# A nanobody against the IIB component of the galactitol phosphotransferase system

The target was the bacterial galactitol-specific phosphotransferase enzyme IIB component.

Target sequence: MKTYKILVSCGSGIATSTVIANRVKKLCEDNEIDVSIKQVKIVEVEKLAPDYDLIVSSTRVPNTVKTPSIFAISYLTGVNQEATDKEVVSKLKHIVEK

Starting nanobody, numbered sequentially along the chain: QVQLVESGGGLVQAGDSLTLSCAASGRTSSIVWNGWFRQHPGKEREFVASIDLGIDSIYYADSVKGRFTISRDDVKNMVYLQMNSLKPEDTAVYYCAAISNLGGAGSGGIKVYWGQGTQVTVSS

In silico complex, binder last:
Amino acid sequence: MKTYKILVSCGSGIATSTVIANRVKKLCEDNEIDVSIKQVKIVEVEKLAPDYDLIVSSTRVPNTVKTPSIFAISYLTGVNQEATDKEVVSKLKHIVEK
Amino acid sequence: QVQLVESGGGLVQAGDSLTLSCAASGRTSSIVWNGWFRQHPGKEREFVASIDLGIDSIYYADSVKGRFTISRDDVKNMVYLQMNSLKPEDTAVYYCAAISNLGGAGSGGIKVYWGQGTQVTVSS
């Protein structure tokens, strides 16, 4: 079973990225997707992204980044979380099919 | 500990412009993120625009990109949404939101605050 590598970032500090990371971890566990999550500052994302499968961020990811990314402010606000859940699972399932 | 009050809503015609304002009061120094959401009749709130104050990064929903502009006045603790080229489908209650990072182990980290909303109605 492959472990998918996910970067989680926020511009707003470690407390906000922890909320996102915990939601992503629970979501993947419920969908039987094995993941390894690293929380990073947004400034580090460009350098690290090539080694990761998915980026989940509450802020804009630089245009130079090729790794798929998801805008996940819903995990901080509580608004439309299910749409973000679907997007995360869909992106990871697409990777699995390849 | 943060209060948000929206203003500037109203009835306009398609193609018009309108600027919404959000006044923040209370413990505003803890705010790390500001945003606008909207709620169409019978629907859930949807994201419109945001500004991340930590890195000054702005993001827009695809449906408003190029027409709406979010901005902030740090001195006045005001957040604005300039809405240009308004369409009937922009009709909604618009909500200002803020995320505060309170820090400390006892607080759990973050709090989300919402205004009471301001109605925007765009007639064709």
């Amino acid at each position: 079973m492959k472990t998918y590598k996910i970067l989680v970032s926020c511009g707003s500090g470690i407390a906000t990225s922890t909320v996102i990371a915990n939601r992503v971890k629970k979501l993947c566990e419920d969908n039987e997707i094995d993941v390894s999550i690293k929380q990073v500052k947004i400034v580090e994302v460009e350098k690290l992204a090539p080694d990761y499968d998915l980026i989940v961020s509450s802020t804009r990811v630089p245009n130079t980044v090729k790794t798929p990314s998801i805008f996940a402010i819903s995990y901080l606000t509580g608004v439309n979380q299910e749409a973000t859940d679907k997007e995360v699972v869909s992106k990871l399932k697409h990777i699995v099919e390849k | 500990q943060v209060q948000l009050v929206e203003s500037g809503g109203g009835l306009v015609q398609a193609g018009d412009s309108l600027t919404l304002s959000c006044a923040a009061s209370g413990r505003t120094s803890s705010i790390v993120w500001n945003g606008w959401f909207r709620q169409h009749p019978g629907k859930e709130r949807e994201f419109v625009a945001s500004i991340d104050l930590g890195i000054d990064s702005i993001y827009y929903a695809d449906s408003v990109k190029g027409r709406f502009t979010i901005s902030r006045d740090d001195v006045k603790n005001m957040v604005y949404l300039q809405m240009n080229s308004l369409k009937p489908e922009d009709t909604a209650v618009y909500y200002c939101a803020a995320i505060s990072n309170l820090g400390g182990a006892g607080s759990g980290g973050i709090k989300v605050y919402w205004g009471q909303g301001t109605q925007v109605t765009v007639s064709s």

All structures and binding effects described here were predicted by computation, and none was measured in an experiment.

## The CDR3 and CDR2 edges of the site

The first mutant, p.Asn101Ser in CDR3, ranked about level with the starting design, which remained the baseline. Asn101 had hydrogen-bonded to the backbone of the target's Ser12, whereas the shorter serine only grazed target Ala15. That bond apparently contributed little.

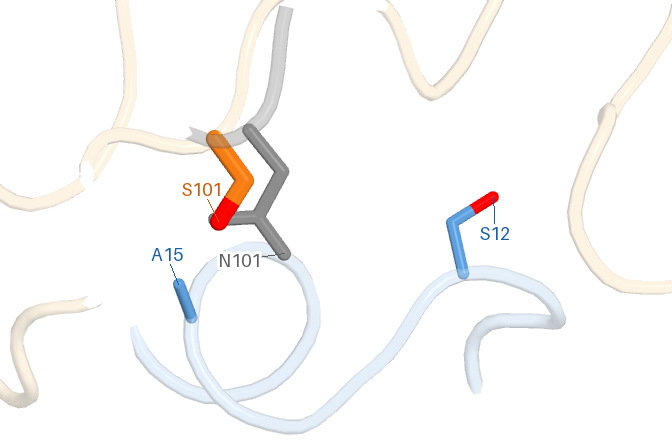
The p.Asn101Ser replacement near target Ser12 and Ala15, with the old side chain gray, the new one orange and target residues blue. Only one of the repeated predictions is pictured each time, with dashes for its possible hydrogen bonds; the text goes by what most predictions agree on, which may be fewer bonds.

With p.Ile58Thr in CDR2, predicted affinity was higher, and the mutant became the baseline. Ile58 had only brushed the target's Arg60, while Thr58 formed a backbone hydrogen bond to it, although the binder's Ile110 lost its packing on target Ala15. Because the bond used the main chain, threonine may have helped indirectly, through the position of the strand.

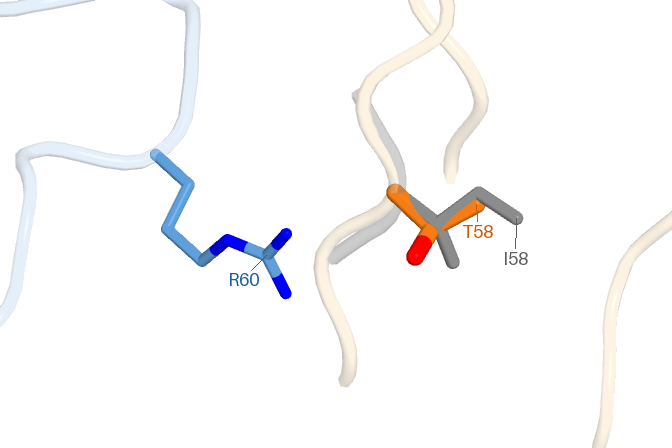
The p.Ile58Thr replacement beside target Arg60.

Combining p.Gly54Asp and p.Ile55Val in CDR2 with p.Ile99Leu in CDR3 made no appreciable difference to the ranking, and none was kept. Asp54 packed on target Gly11 and Ser12, where glycine had scarcely reached Gly11. The smaller Val55 held on to target Gly11 and Ile42 but gave up Thr59. Leu99 lay on target Leu76 as isoleucine had, while the binder's Ile110 lost that contact. Gains and losses may have cancelled.

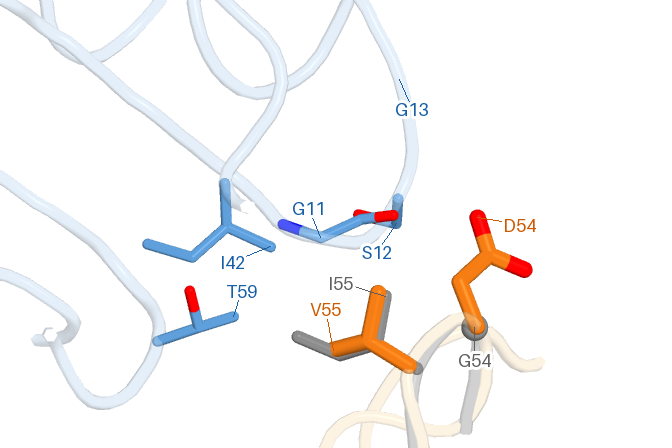
The p.Ile55Val and p.Gly54Asp replacements with target Gly11, Ser12, Gly13, Ile42 and Thr59.

## The Gly11–Ser12 loop and the Arg60–Phe71 patch

A mutant carrying p.Ser50Arg, p.Asp52Arg and p.Thr58Pro, all in CDR2, ranked far lower. The baseline's Asp52 had packed on target Gly11 and hydrogen-bonded to Ser12, its Ser50 had skimmed target Phe71, and its Thr58 had bonded to target Arg60. The mutant could not be placed reliably on the target, so there were no new contacts to read. Bulky cations replacing small residues, and a proline with no backbone NH, were all plausible causes.

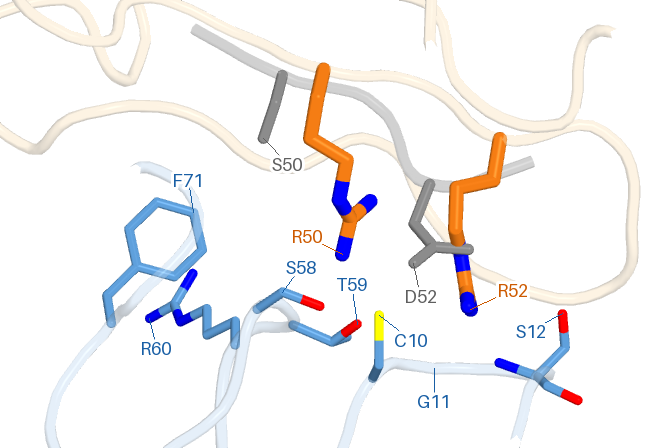
The p.Asp52Arg and p.Ser50Arg replacements, shown with target residues including Gly11, Ser12, Arg60 and Phe71.

Predicted affinity was also much lower for p.Asp52Glu, p.Ser57Ala and p.Asn101Trp together. Glu52 kept the aspartate's contacts and added hydrogen bonds to the backbone of target Gly11 and Ser12. Ala57 stayed marginal at target Thr59, and Trp101 traded the bond to target Ser12 for packing on Ala15. Elsewhere, the binder's Ile55 came off target Thr59 and its Ile110 off Leu76. The larger side chains may have displaced their neighbors, but the contacts did not account for so large a drop.

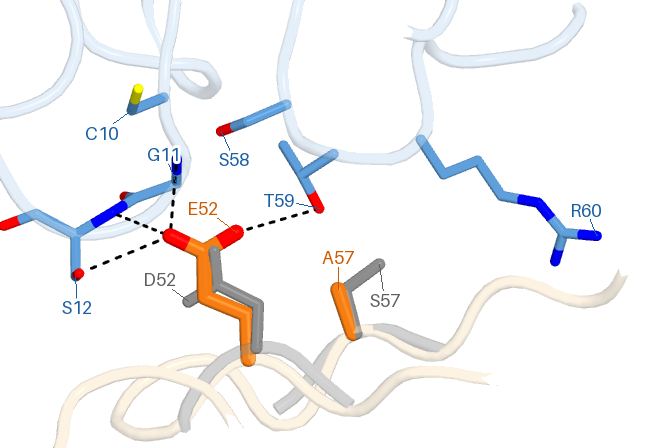
The p.Asp52Glu and p.Ser57Ala replacements near target Gly11, Ser12, Thr59 and Arg60.

The next mutant combined p.Val32Asn in CDR1 with p.Thr58His and p.Tyr59Leu in CDR2, and it ranked lower. Asn32 added a backbone-directed hydrogen bond to valine's packing on target Ser12, but His58 lost the bond to target Arg60. Leu59 still lay against target Arg60 and Phe71, though without an aromatic face to offer the guanidinium group and ring. The binder's Ile110 regained target Ala15, while its framework Phe47 lost Ile73.

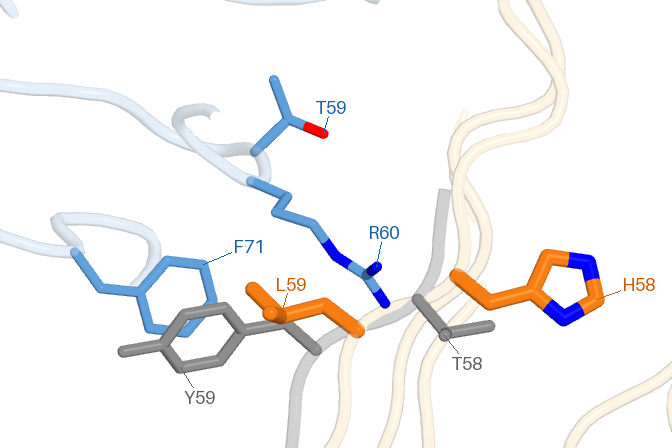
The p.Tyr59Leu and p.Thr58His replacements with target Thr59, Arg60 and Phe71.

## Around target Leu76 and Gly13–Thr16

When p.Asn34Met in CDR1 accompanied p.Ile55Val and p.Ile99Leu, the mutant ranked higher, and all three entered the baseline. Neither asparagine nor methionine at position 34 made a lasting target contact. Val55 again kept target Gly11 and Ile42 without Thr59, Leu99 stayed on target Leu76, and the binder's Ile110 shifted from Leu76 to Ala15. The same pair had been neutral alongside p.Gly54Asp, so either Met34 helped, perhaps through packing within the nanobody, or Asp54 had masked a benefit.

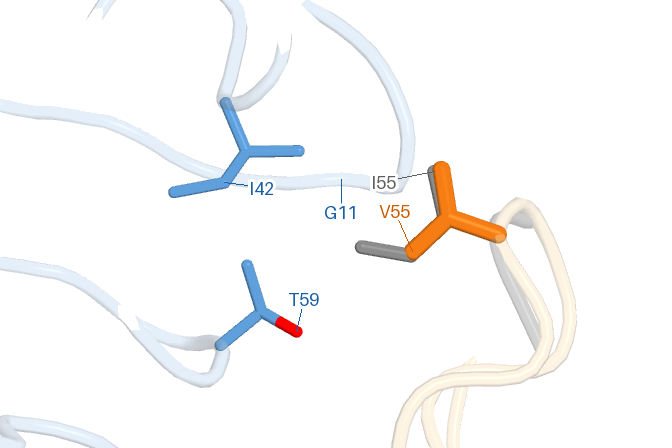
The p.Ile55Val replacement with target Gly11, Ile42 and Thr59.

On its own, p.Asn101Glu left predicted affinity essentially unchanged and was not adopted. Asn101 by now only brushed target Ala15, whereas glutamate packed on Gly13 and Ala15 and hydrogen-bonded to the backbone of target Ile14, Ala15 and Thr16. A carboxylate suits the exposed NH groups at the start of a helix. The cost of stripping water from it, and the binder's Val32 losing its packing on target Ser12, may have offset the gain.

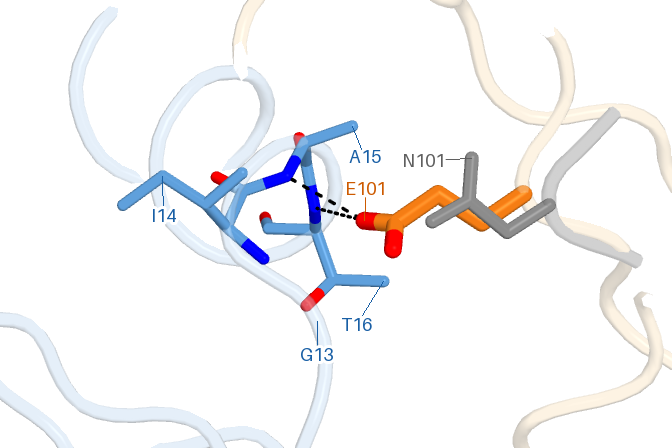
The p.Asn101Glu replacement beside target Gly13, Ile14, Ala15 and Thr16.

The replacements p.Val32Tyr, p.Ser57Leu and p.Ser100Ala, one in each CDR, raised predicted affinity and were carried forward together. Val32 had packed on target Ser12 and bonded to it through the backbone. Tyrosine reached farther, lying against target Gly13, which has no side chain to obstruct a ring, and hydrogen-bonding to Thr16. Leu57 found a hydrophobic partner in target Ile42, where serine had only skirted Thr59 and Arg60. Position 100 stayed out of steady contact.

The neighbors moved too. The binder's Asp52 gained a hydrogen bond to the backbone of target Ser12, its Gly54 bonded to the same serine through the main chain, and its Ile110 exchanged target Thr16 for Leu76. The improvement could not be assigned to any one replacement.

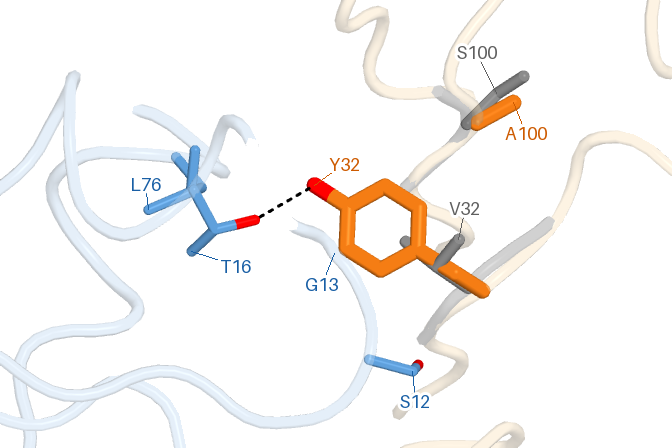
The p.Val32Tyr and p.Ser100Ala replacements with target Ser12, Gly13, Thr16 and Leu76.

## CDR2 and its neighboring loops

The single replacement p.Ser50Asn ranked lower than this baseline. Both side chains made only glancing contact with target Phe71, but the binder's Trp33 lost its packing on target Thr77. The effect therefore seemed indirect, with the larger amide perhaps disturbing the residues around it.

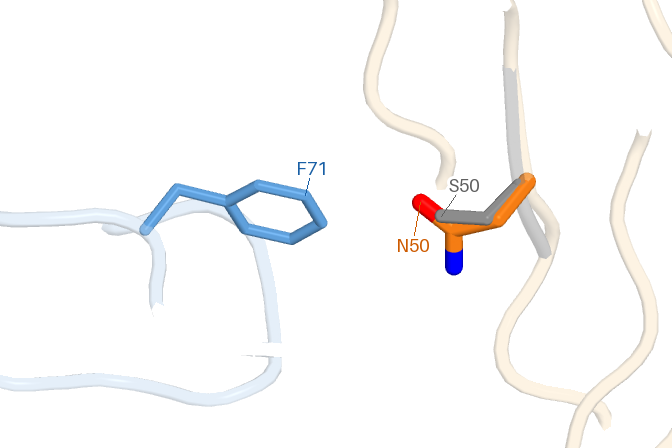
The p.Ser50Asn replacement near target Phe71.

For p.Asp52Trp, p.Leu53Ser and p.Val55Ser, predicted affinity fell steeply. Trp52 spread across target Cys10, Gly11, Ser12 and Ser58 but made none of aspartate's hydrogen bonds. Both new serines drew away from the target, ending Val55's packing on Gly11 and Leu53's slight contact with Ser12. The binder's Gly54 and Tyr32 also lost their hydrogen bonds. Broader packing, including Leu99 on target Thr77, apparently could not replace the polar network.

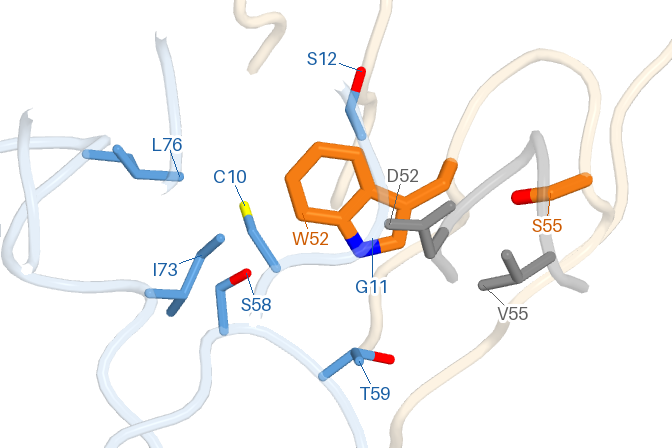
The p.Asp52Trp and p.Val55Ser replacements with target residues including Cys10, Gly11, Ser12 and Ser58.

A mutant with p.Tyr32Arg, and p.Gly106Ser and p.Ser107Glu in CDR3, ranked below the baseline. Arg32 hardly reached target Ser12 and reproduced neither tyrosine's packing on Gly13 nor its bond to Thr16. Ser106 lost glycine's faint contact with target Ala15, and Glu107 loosened the packing on target Val19, a nonpolar partner ill suited to a charge. The binder's Asp52 also lost a bond to target Ser12, and its Ile110 left Leu76.

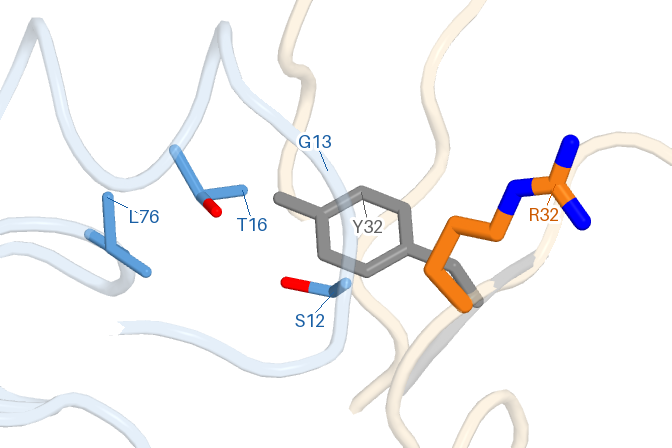
The p.Tyr32Arg replacement with target Ser12, Gly13, Thr16 and Leu76.

Two reversions, p.Leu57Ser and p.Thr58Ile, together with p.Asn101Asp, gave lower predicted affinity. Ser57 exchanged leucine's packing on target Ile42 for a hydrogen bond to the backbone of Arg60. Ile58 made a backbone bond to target Arg60, which Thr58 in this baseline only brushed, so that bond did not require threonine. Asp101 lost asparagine's light touch on target Ala15, and the binder's Ser107 came off Val19. The lost nonpolar packing may have outweighed the new bonds.

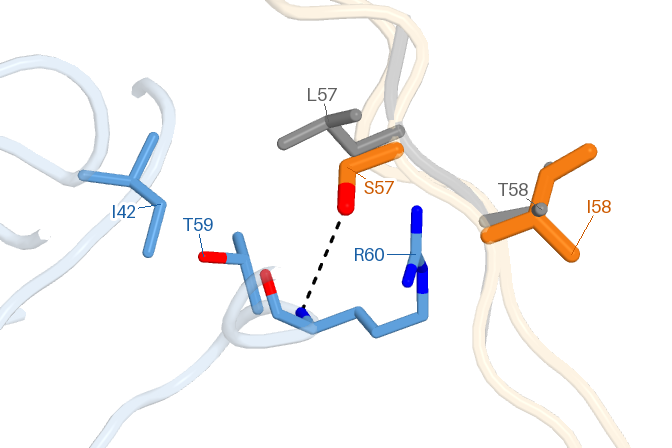
The p.Leu57Ser and p.Thr58Ile replacements with target Ile42, Thr59 and Arg60.

The combination of p.Ser50Gly, p.Tyr59Lys and p.Leu99Ile ranked much lower. Gly50 no longer reached target Phe71, while Ile99 kept leucine's contacts with target Ile73 and Leu76. Lys59 packed on target Arg60 and Phe71 as tyrosine had, but put a positive charge beside the arginine, which was probably unfavorable. The binder's Tyr32 and Asp52 lost hydrogen bonds and its Trp33 left target Thr77, suggesting a wider disturbance.

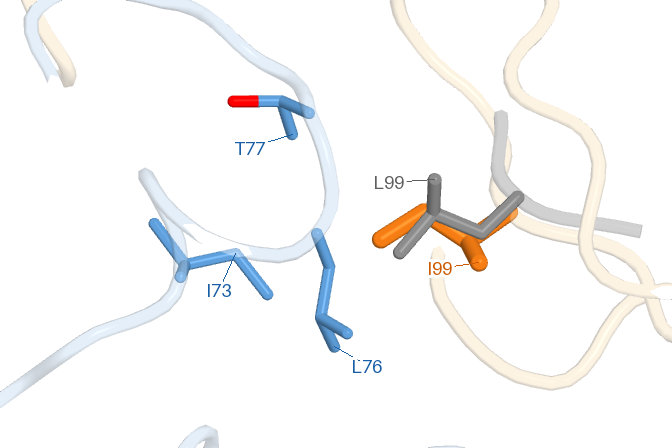
The p.Leu99Ile replacement with target Ile73, Leu76 and Thr77.

## The pocket at target Ser12

Introducing p.Asp52Ile, p.Gly54Arg and p.Ser107Pro lowered predicted affinity sharply. Ile52 packed on target Gly11 and Thr59, but had no polar side-chain atoms for Ser12. Arg54 lost glycine's backbone bond to that serine and made no steady contact, and Pro107 only grazed target Val19. The binder's Tyr32 and Val55 also came away from their partners on the target.

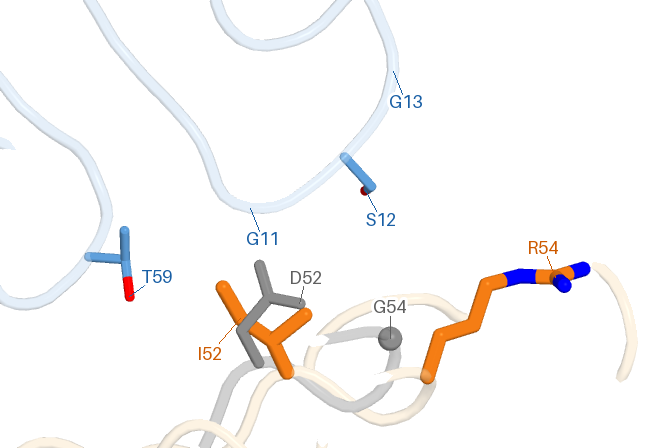
The p.Asp52Ile and p.Gly54Arg replacements with target Gly11, Ser12, Gly13 and Thr59.

The mutant bearing p.Tyr32Thr, p.Trp33Leu and p.Asp52Leu ranked far below the baseline. Thr32 retreated from target Gly13 and Thr16 to Ser12. Leu33 made only faint contacts, where the broad indole had spanned target Ile73 and Thr77. Leu52 packed on target Gly11 and Ser12 without aspartate's hydrogen bonds. The binder's Gly54 lost its bond as well, and its Leu57 slid from target Ile42 to Arg60.

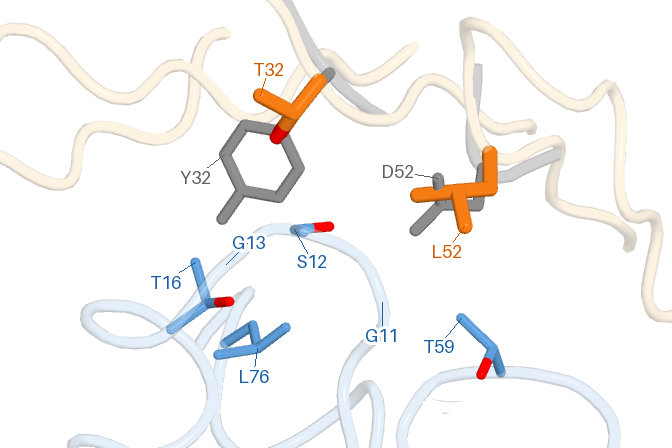
The p.Asp52Leu and p.Tyr32Thr replacements with target residues including Gly11, Ser12, Gly13 and Thr16.

Tested alone, p.Asp52Leu again gave far lower predicted affinity. Leucine, similar in shape to aspartate but nonpolar, kept only the packing on target Gly11 and lost all bonding to Ser12. The binder's Tyr32 also left target Gly13 and Thr16, and its Trp33 left Thr77. This isolated position 52 and suggested that the aspartate both satisfied the target loop and helped hold CDR1 in place.

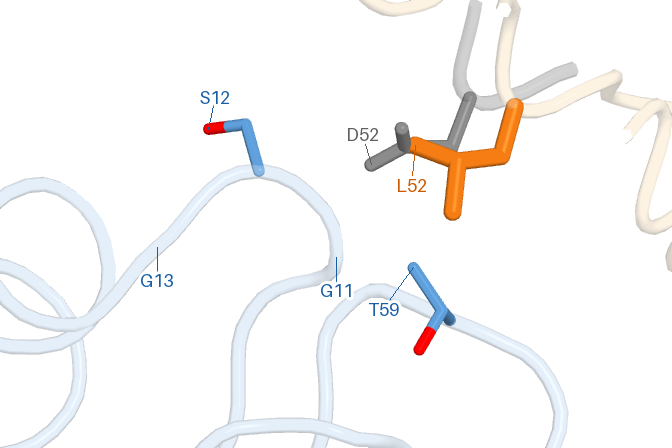
The p.Asp52Leu replacement with target Gly11, Ser12, Gly13 and Thr59.

## The surface around target Phe71 and Ile73

With p.Trp33Leu, p.Tyr59Phe and p.Leu99Gln, the ranking dropped a long way. In the baseline, these binder residues had together covered target Arg60, Phe71, Ile73, Leu76 and Thr77. No trustworthy arrangement of the mutant complex emerged. Shrinking the tryptophan and putting a polar amide against Ile73 and Leu76 looked more disruptive than removing tyrosine's hydroxyl, but the effects could not be separated.

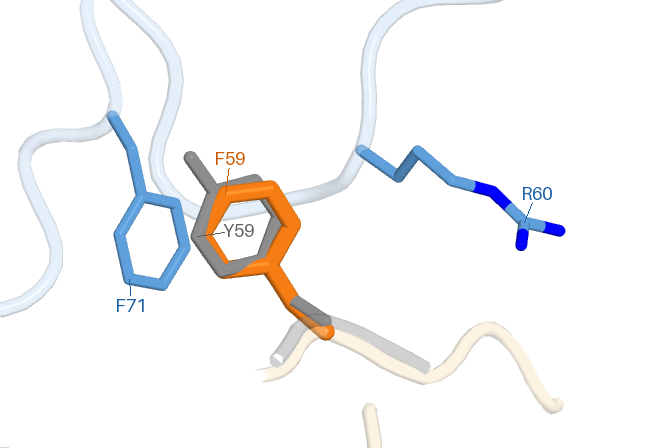
The p.Tyr59Phe replacement with target Arg60 and Phe71.

Predicted affinity was lower for p.Trp33Met, p.Leu57Tyr and p.Tyr59Val. Met33 kept target Ile73 and reached Ser58 but lost Thr77. Tyr57 packed on target Ile42 as leucine had, and Val59 added target Thr59 to Arg60 and Phe71. However, the binder's Tyr32 lost its packing on target Gly13 and its bond to Thr16, and its Asp52 lost the bond to the Ser12 backbone. The smaller side chains at 33 and 59 may have let the nanobody settle differently.

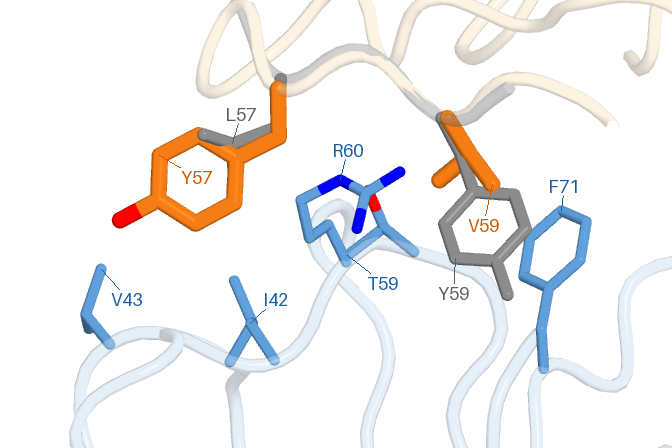
The p.Tyr59Val and p.Leu57Tyr replacements with target Ile42, Val43, Thr59, Arg60 and Phe71.

## What the target wants from a binder

The best design carried p.Val32Tyr, p.Asn34Met, p.Ile55Val, p.Ser57Leu, p.Ile58Thr, p.Ile99Leu and p.Ser100Ala. It ranked far higher than the start, and its interface was predicted with confidence.

Final sequence: QVQLVESGGGLVQAGDSLTLSCAASGRTSSIYWMGWFRQHPGKEREFVASIDLGVDLTYYADSVKGRFTISRDDVKNMVYLQMNSLKPEDTAVYYCAALANLGGAGSGGIKVYWGQGTQVTVSS

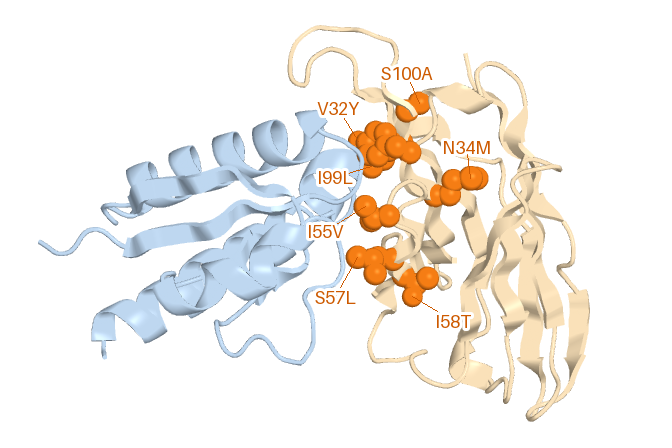
The whole final complex, with the target pale blue, the binder pale orange and side chains that differ from the start as orange spheres.

The predictions favored a compact polar anchor on the target's Gly11–Ser12 loop, made by the binder's Asp52 and the backbone of Gly54, with Val55 alongside. Every mutant that replaced Asp52 ranked far lower, even with glutamate, although only leucine was tested alone. Nearby, the favored combination put Tyr32 against target Gly13 and Thr16, and a hydrophobic Leu57 on target Ile42.

The rest of the modelled interface was mostly aromatic and aliphatic. The binder's Trp33 covered target Ile73 and Thr77, its Tyr59 lay on Arg60 and Phe71, and its Leu99 and Ile110 shared Leu76. Mutants replacing Trp33 or Tyr59 always ranked lower, though always with other changes present. The binder's Phe37, Phe47, Val112 and Trp114, never varied, packed along the target from Phe71 to Val79.

The predictions also favored serine at binder position 50, threonine at 58 and a small residue at 107 facing target Val19, while position 101 tolerated serine or glutamate. They argued against bulky or nonpolar residues at 52 and, less directly, against positive charge near target Arg60 or polar residues facing Ile73 and Leu76. Extra hydrogen bonds alone did not reliably raise predicted affinity, and mutants that disturbed the contacts of Asp52, Tyr32 and Trp33 in the best design consistently ranked lower.